Shaping a minibinder against a CYTH domain

How does a small helical protein cover a greasy surface while satisfying the polar groups around it? Our target, a CYTH domain-containing protein from Rhodospirillales, poses just that problem. Its strands and a neighbouring helix offer leucine, isoleucine and tyrosine side chains, bordered by loops bearing serines and charged residues. Burying hydrocarbon is generally favorable, but a polar group stripped of its water needs a new partner.

The target sequence is: MALEIERRFLVRKDVRHLCRAGVRILQGYLPSDGVSTVRVRIAEERATLTIKSLKRGACREELEYPLALDYARRILRHSCEGRVIEKTRYRHCQDGLCWEIDVFHGENAGLVIAEVELDTPDQTVPLPDWIGAEVTTLRAYGNSALSRAPIRRWSAAAA

The starting minibinder is: GKSKGSGIDFEAIERRLLALKRNKPKDYKEFLILLIETLALSPNRKINRILTRMIGSVNEASINRKDPEKKNRYISVVKQLFEELKKEAAK

Every structure and every change in binding described here is a computed prediction, and none has been measured. Each step makes replacements in the template, meaning the best design so far. Residues belong to the binder unless identified as the target's.

1. Is predicted binding lower or higher after L32F+A40D+L41W+T52W? Much lower. In the template, L32 rests on target I51, A40 on target Y71 and I75, L41 on target Y71 and R74, and T52 on target L30. The variant cannot be placed reliably. Crowding by the larger rings or burial of aspartate could be responsible, but these replacements cannot be judged separately.

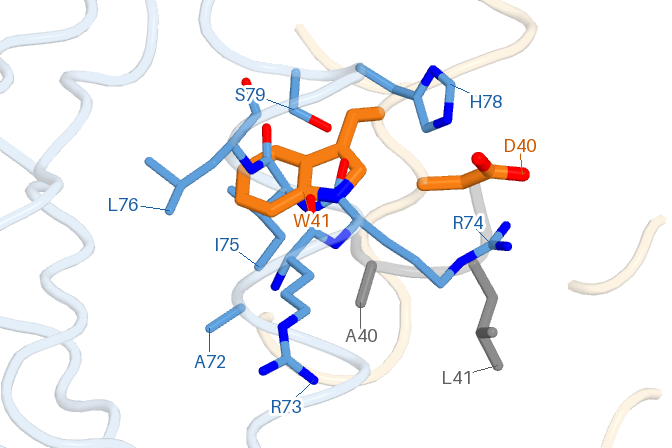
L41W+A40D is laid onto the template's pose near target R74, I75 and H78, with old side chains gray, new ones orange and target residues blue. Here and below, any dashes link polar atoms that lie close in one sampled model; only those that persist from model to model count as bonds in the text.

2. Relative to the template, would R53L be expected to raise or lower binding? Lower it, and sharply. R53, on helix 3, lies against target D33 and forms a salt bridge with it. With leucine, no dependable arrangement of the complex emerges. A reasonable inference is that hydrocarbon makes a poor neighbour for this acidic loop residue.

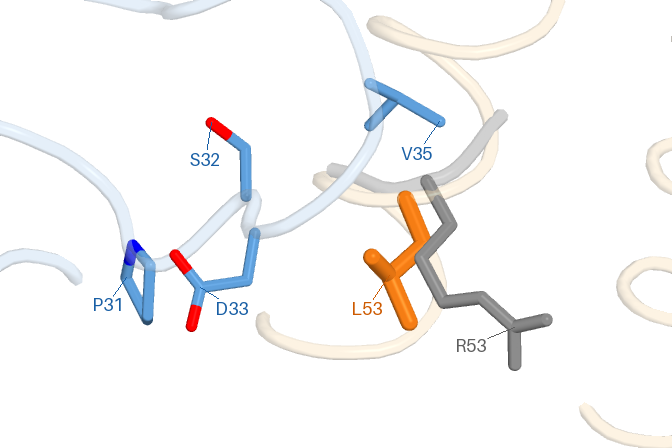
R53L is shown beside target P31, S32, D33 and V35.

3. Is the T38E+L39F+R45K+T52A variant predicted to be the better binder? No, it is predicted worse. On helix 2, F39 keeps leucine's contacts with target L30 and S79 and adds target P31 and I75, while A52 also gains neighbours. K45 still meets target E81, and position 38 has no lasting contact. However, R53 loses its salt bridge to target D33. More packing need not mean a better fit.

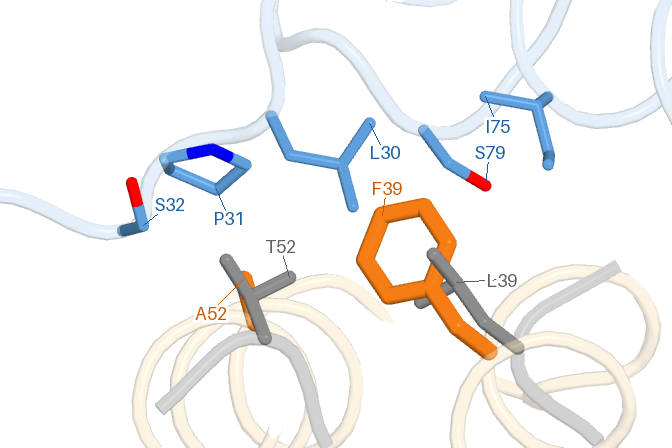
L39F+T52A is shown among target L30, P31, S32, I75 and S79.

4. Does L41I+T52E+I55A make the modelled binder stickier? No, less sticky. I41 keeps target Y71 but loses target R74, E52 trades target L30 for target P31 and a hydrogen bond to target S79, and A55 gives up a faint touch on target V38 and I51. The binder shifts, and hydrogen bonds from N48 and E60 break. The new bond seemingly cannot repay that disruption.

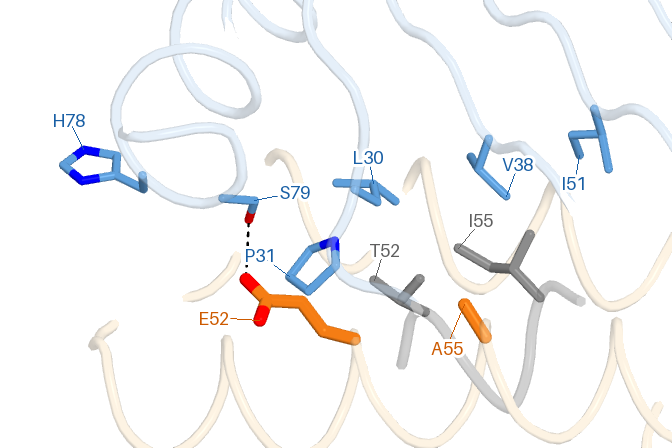
T52E+I55A is shown with target L30, P31, V38, I51 and S79.

5. Would swapping the template for R49N+R53M+I63G improve predicted binding? No, it is a large setback. R49 and R53 form salt bridges with target E81 and D33, respectively, while I63 leans on target S53. The variant removes those positive charges, puts flexible glycine into helix 3, and finds no convincing placement. Lost charge pairing would agree with step 2, although glycine may contribute.

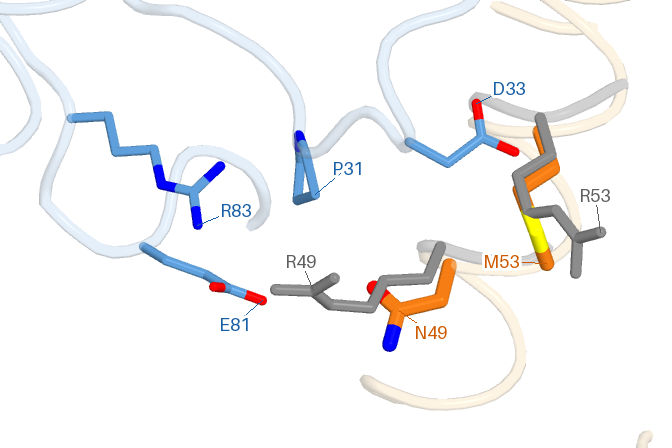
R49N+R53M is shown near target P31, D33, E81 and R83.

6. Is computed binding lower or higher after I55Y? Far lower. I55, on helix 3, only grazes target V38 and I51, yet tyrosine leaves the binder without a trustworthy position on the target. Light contact does not guarantee spare room: the long ring and its hydroxyl probably fit badly against these nonpolar strand residues.

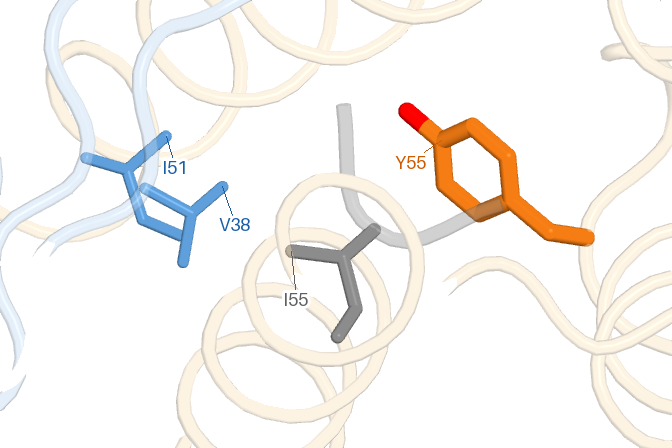
I55Y is laid onto the template's pose beside target V38 and I51.

7. Should we expect L32Q+E37L+S57K+I63W to raise or lower binding relative to the template? Lower it, most likely. Q32 leaves target I51 to hydrogen-bond with target Y65, L37 stays on target Y71, and W63 moves from target S53 to target E61. K57 and R45 gain salt bridges to target D33 and E81, respectively. Much of this looks attractive, so the contacts do not readily explain the decline.

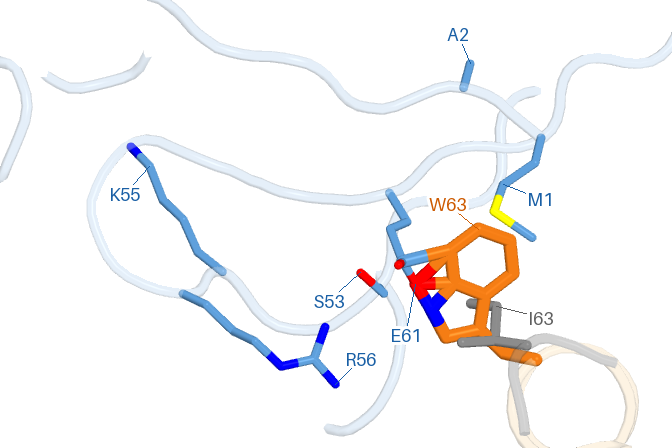
I63W is shown near target S53, K55, R56 and E61.

8. Is L32D+I36F+L41F+N64P predicted to give the better binder? No, a worse one. F36 adds target V38 to its contact with target L49, F41 keeps leucine's partners, and P64 just brushes target E61. D32 exchanges target I51 for a hydrogen bond to target Y65, and N48 loses its bond to target S79. As in step 7, a polar residue at 32 may be costly, though neither step isolates it.

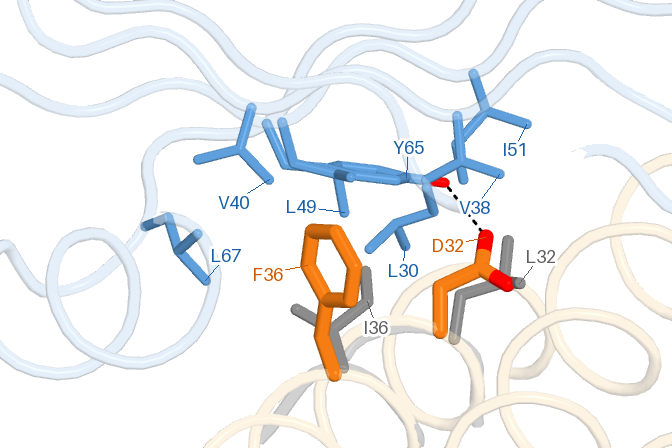
I36F+L32D is shown with target V38, L49, I51 and Y65.

9. Does E37D+N48Y+E60I make the binder stickier in the prediction? No, much less sticky. In the template, E37 touches target Y71, N48 hydrogen-bonds to target S79 and the backbone of target H78, and E60 bonds to target S36 and the backbone of target L54. The variant has no credible docking arrangement. Isoleucine's side chain cannot make such bonds, and tyrosine probably overshoots asparagine's partners.

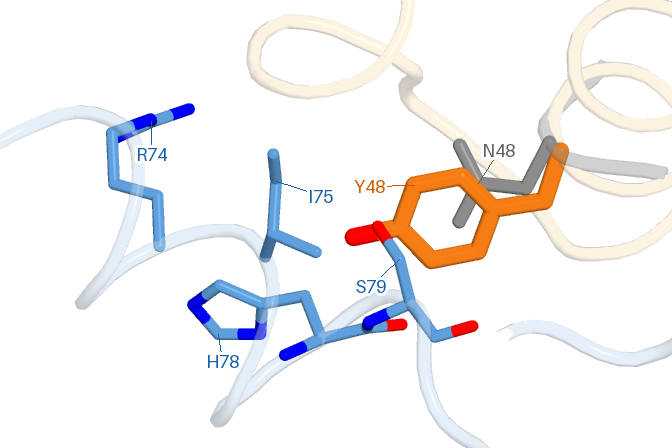
N48Y is laid onto the template's pose near target R74, I75, H78 and S79.

10. Would exchanging the template for the E37D variant improve predicted binding? Yes, it is an improvement, and becomes the template. The shorter acid on helix 2 trades packing against target Y71 for a hydrogen bond to target Y65. P43, I55 and N59 gain packing on target H78, I51 and S36, respectively, though K29 leaves target Y65 and R53 loses its salt bridge. Better overall seating may explain the gain. That bridge appears dispensable here, and suspicion for step 9 moves toward N48Y and E60I.

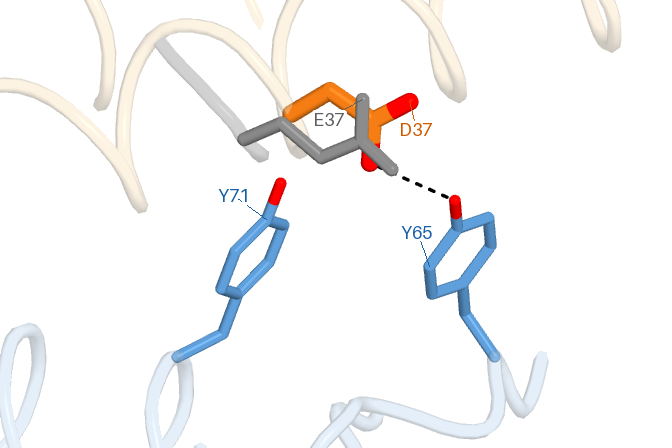
E37D is shown beside target Y65 and Y71.

11. Is predicted binding lower or higher after E11D+K29R+I33P+G56A? Higher, and all four replacements are carried forward. Where G56 skims target V35 and S36, alanine settles against them. Its methyl group plausibly fills a small gap while favoring the helix, though it cannot take sole credit. P33 retains isoleucine's contact with target Y65, R29 scarcely reaches that ring, and D11 makes no lasting contact. L32 also gains target Y65, and T52 gains target S32.

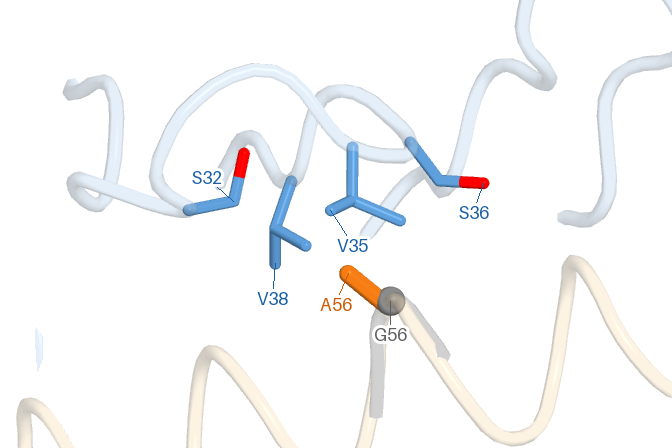
G56A is shown with target S32, V35, S36 and V38.

12. Relative to the template, would L32V+D37E+A40E be expected to raise or lower binding? Lower it, by a wide margin. V32 no longer reaches target I51, E37 loses a slight touch on target Y71, and E40 exchanges target I75 for target L67. Neighbouring L39 and L41 lose packing too. A long, charged side chain in alanine's largely nonpolar niche may unseat helix 2.

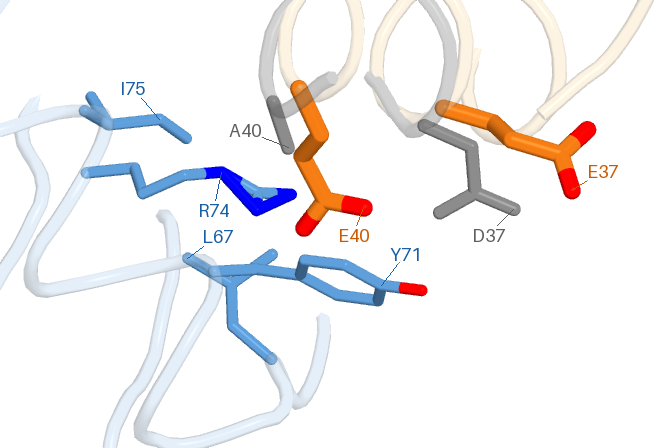
A40E+D37E is shown near target L67, Y71, R74 and I75.

13. Is the P33S variant predicted to be the better binder? No, it comes out worse. P33 sits against target Y65, whereas serine holds no lasting contact. L32 also loses target I51, and N59 its hydrogen bond to target S36. Proline often disturbs helices, but here its ring, like the earlier isoleucine, seems to supply a nonpolar surface that suits the tyrosine.

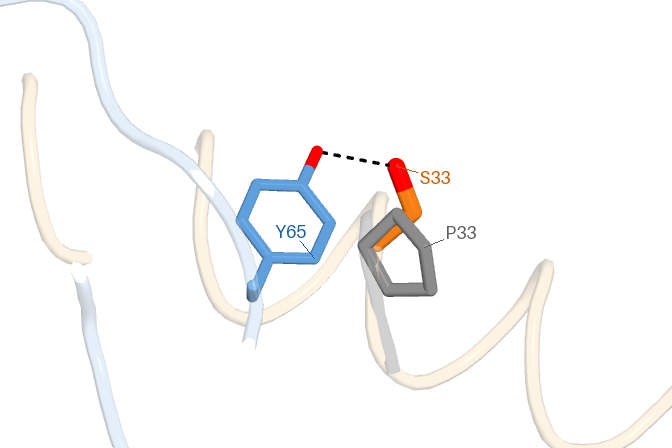
P33S is shown beside target Y65.

14. Does I36V+A40W+P43H make the modelled binder stickier? No, far less sticky. V36 keeps target L49 and Y65, and H43 leaves target H78 to hydrogen-bond with target R74. W40 trades target I75 for target L67, while L32, L39 and L41 lose contacts. The resemblance to step 12 suggests that bulk at position 40 is troublesome whether charged or not, though other replacements accompany it each time.

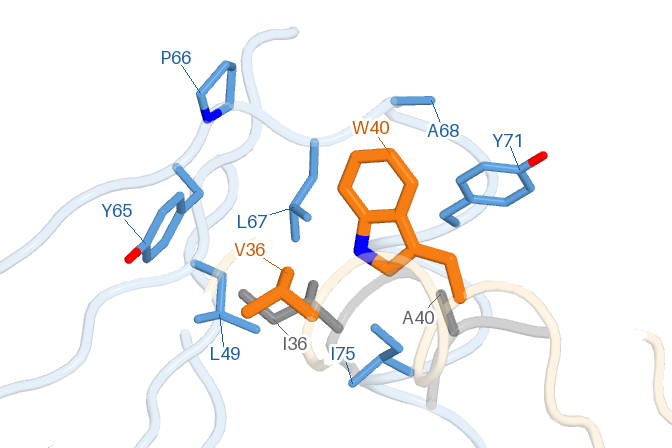
A40W+I36V is shown with target L49, Y65, L67, Y71 and I75.

15. Would swapping the template for R29W+I36V+L39M improve expected binding? No, it is a major setback. M39 keeps target L30 and I75 and adds target S79, but W29 and V36 both lose touch with target Y65. L32 again leaves target I51, and N59 loses its bond to target S36. Shortening I36 may thin the hydrophobic contact, although that replacement is not tested alone.

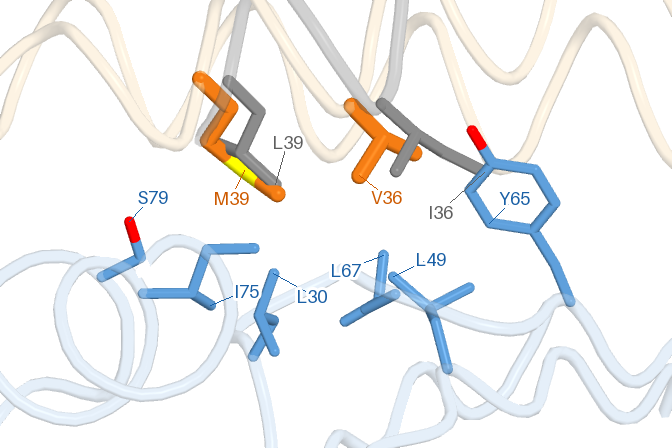
L39M+I36V is shown among target L30, L49, Y65, I75 and S79.

16. Is computed binding lower or higher after K24P+I63V+R73Y? Higher, and this variant becomes the template. On helix 3, I63 touches target S53 and R56. The smaller valine keeps the former, adds target E61 and makes a backbone hydrogen bond with target R56, perhaps through a closer approach. L39 and T52 lose some packing. Neither P24, in a loop, nor Y73, on helix 4, steadily touches the target, but either could act through the binder's fold.

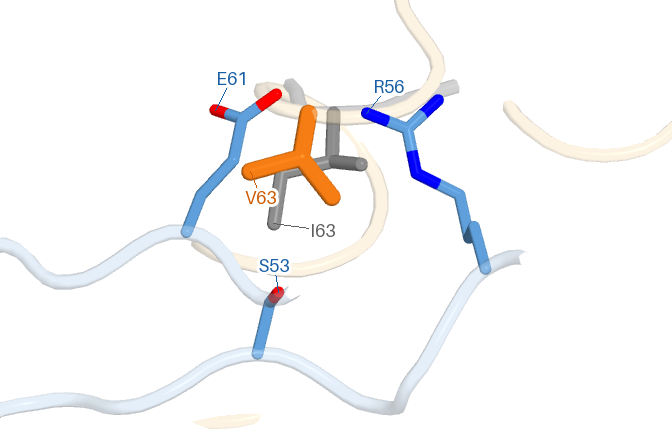
I63V is shown beside target S53, R56 and E61.

17. Would T52E be expected to raise or lower binding relative to the template? Lower it, greatly. T52 nestles against target L30 and S32, and with glutamate no reliable complex is obtained. A longer, charged side chain probably suits the space beside that leucine poorly. This fits step 4, where E52 finds a polar partner but the binder shifts.

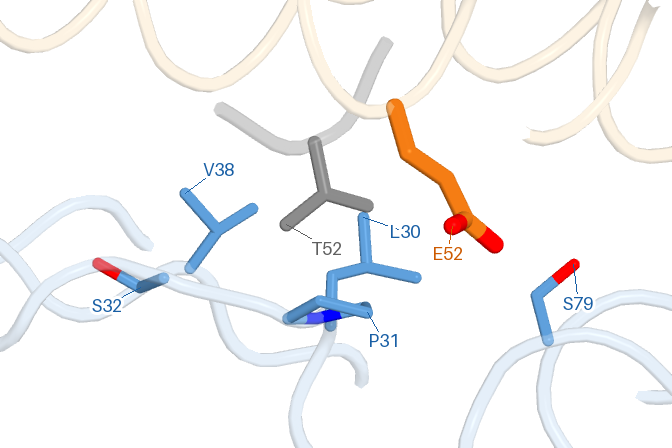
T52E is shown with target L30, P31, S32, V38 and S79.

The best design is the template from step 16, carrying E11D+K24P+K29R+I33P+E37D+G56A+I63V+R73Y. It is predicted to bind far better than the starting design, with a confidently modelled interface.

Its sequence is: GKSKGSGIDFDAIERRLLALKRNPPKDYREFLPLLIDTLALSPNRKINRILTRMIASVNEASVNRKDPEKKNYYISVVKQLFEELKKEAAK

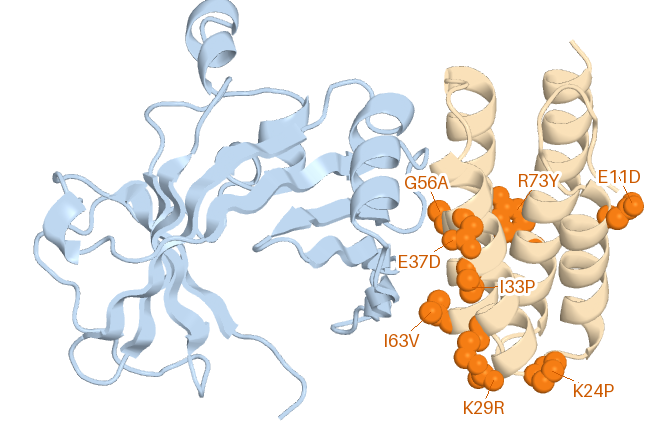
The whole final complex is shown with the target pale blue, the binder pale orange and side chains that differ from the start as orange spheres.

So what does this target want? On helix 2, the predictions favor modest nonpolar side chains: L32, P33 and I36 against target I51, Y65 and L49, and L39, a small A40 and L41 against target Y71 and I75. At position 37, they prefer aspartate to glutamate.

On helix 3, they favor compact T52, A56 and V63, aliphatic I55, and polar partners for the rim. N48 hydrogen-bonds to target H78 and S79, and N59 and E60 to target S36. In the final model, R45 and R49 pair with target E81, and R53 with target D33.

The clearest predicted warnings, from single replacements, are against serine at 33, glutamate at 52, leucine at 53 and tyrosine at 55. Combined replacements suggest, less firmly, avoiding polarity at 32, a shorter side chain at 36, bulk or charge at 40, and loss of the hydrogen bonds at 48 and 60.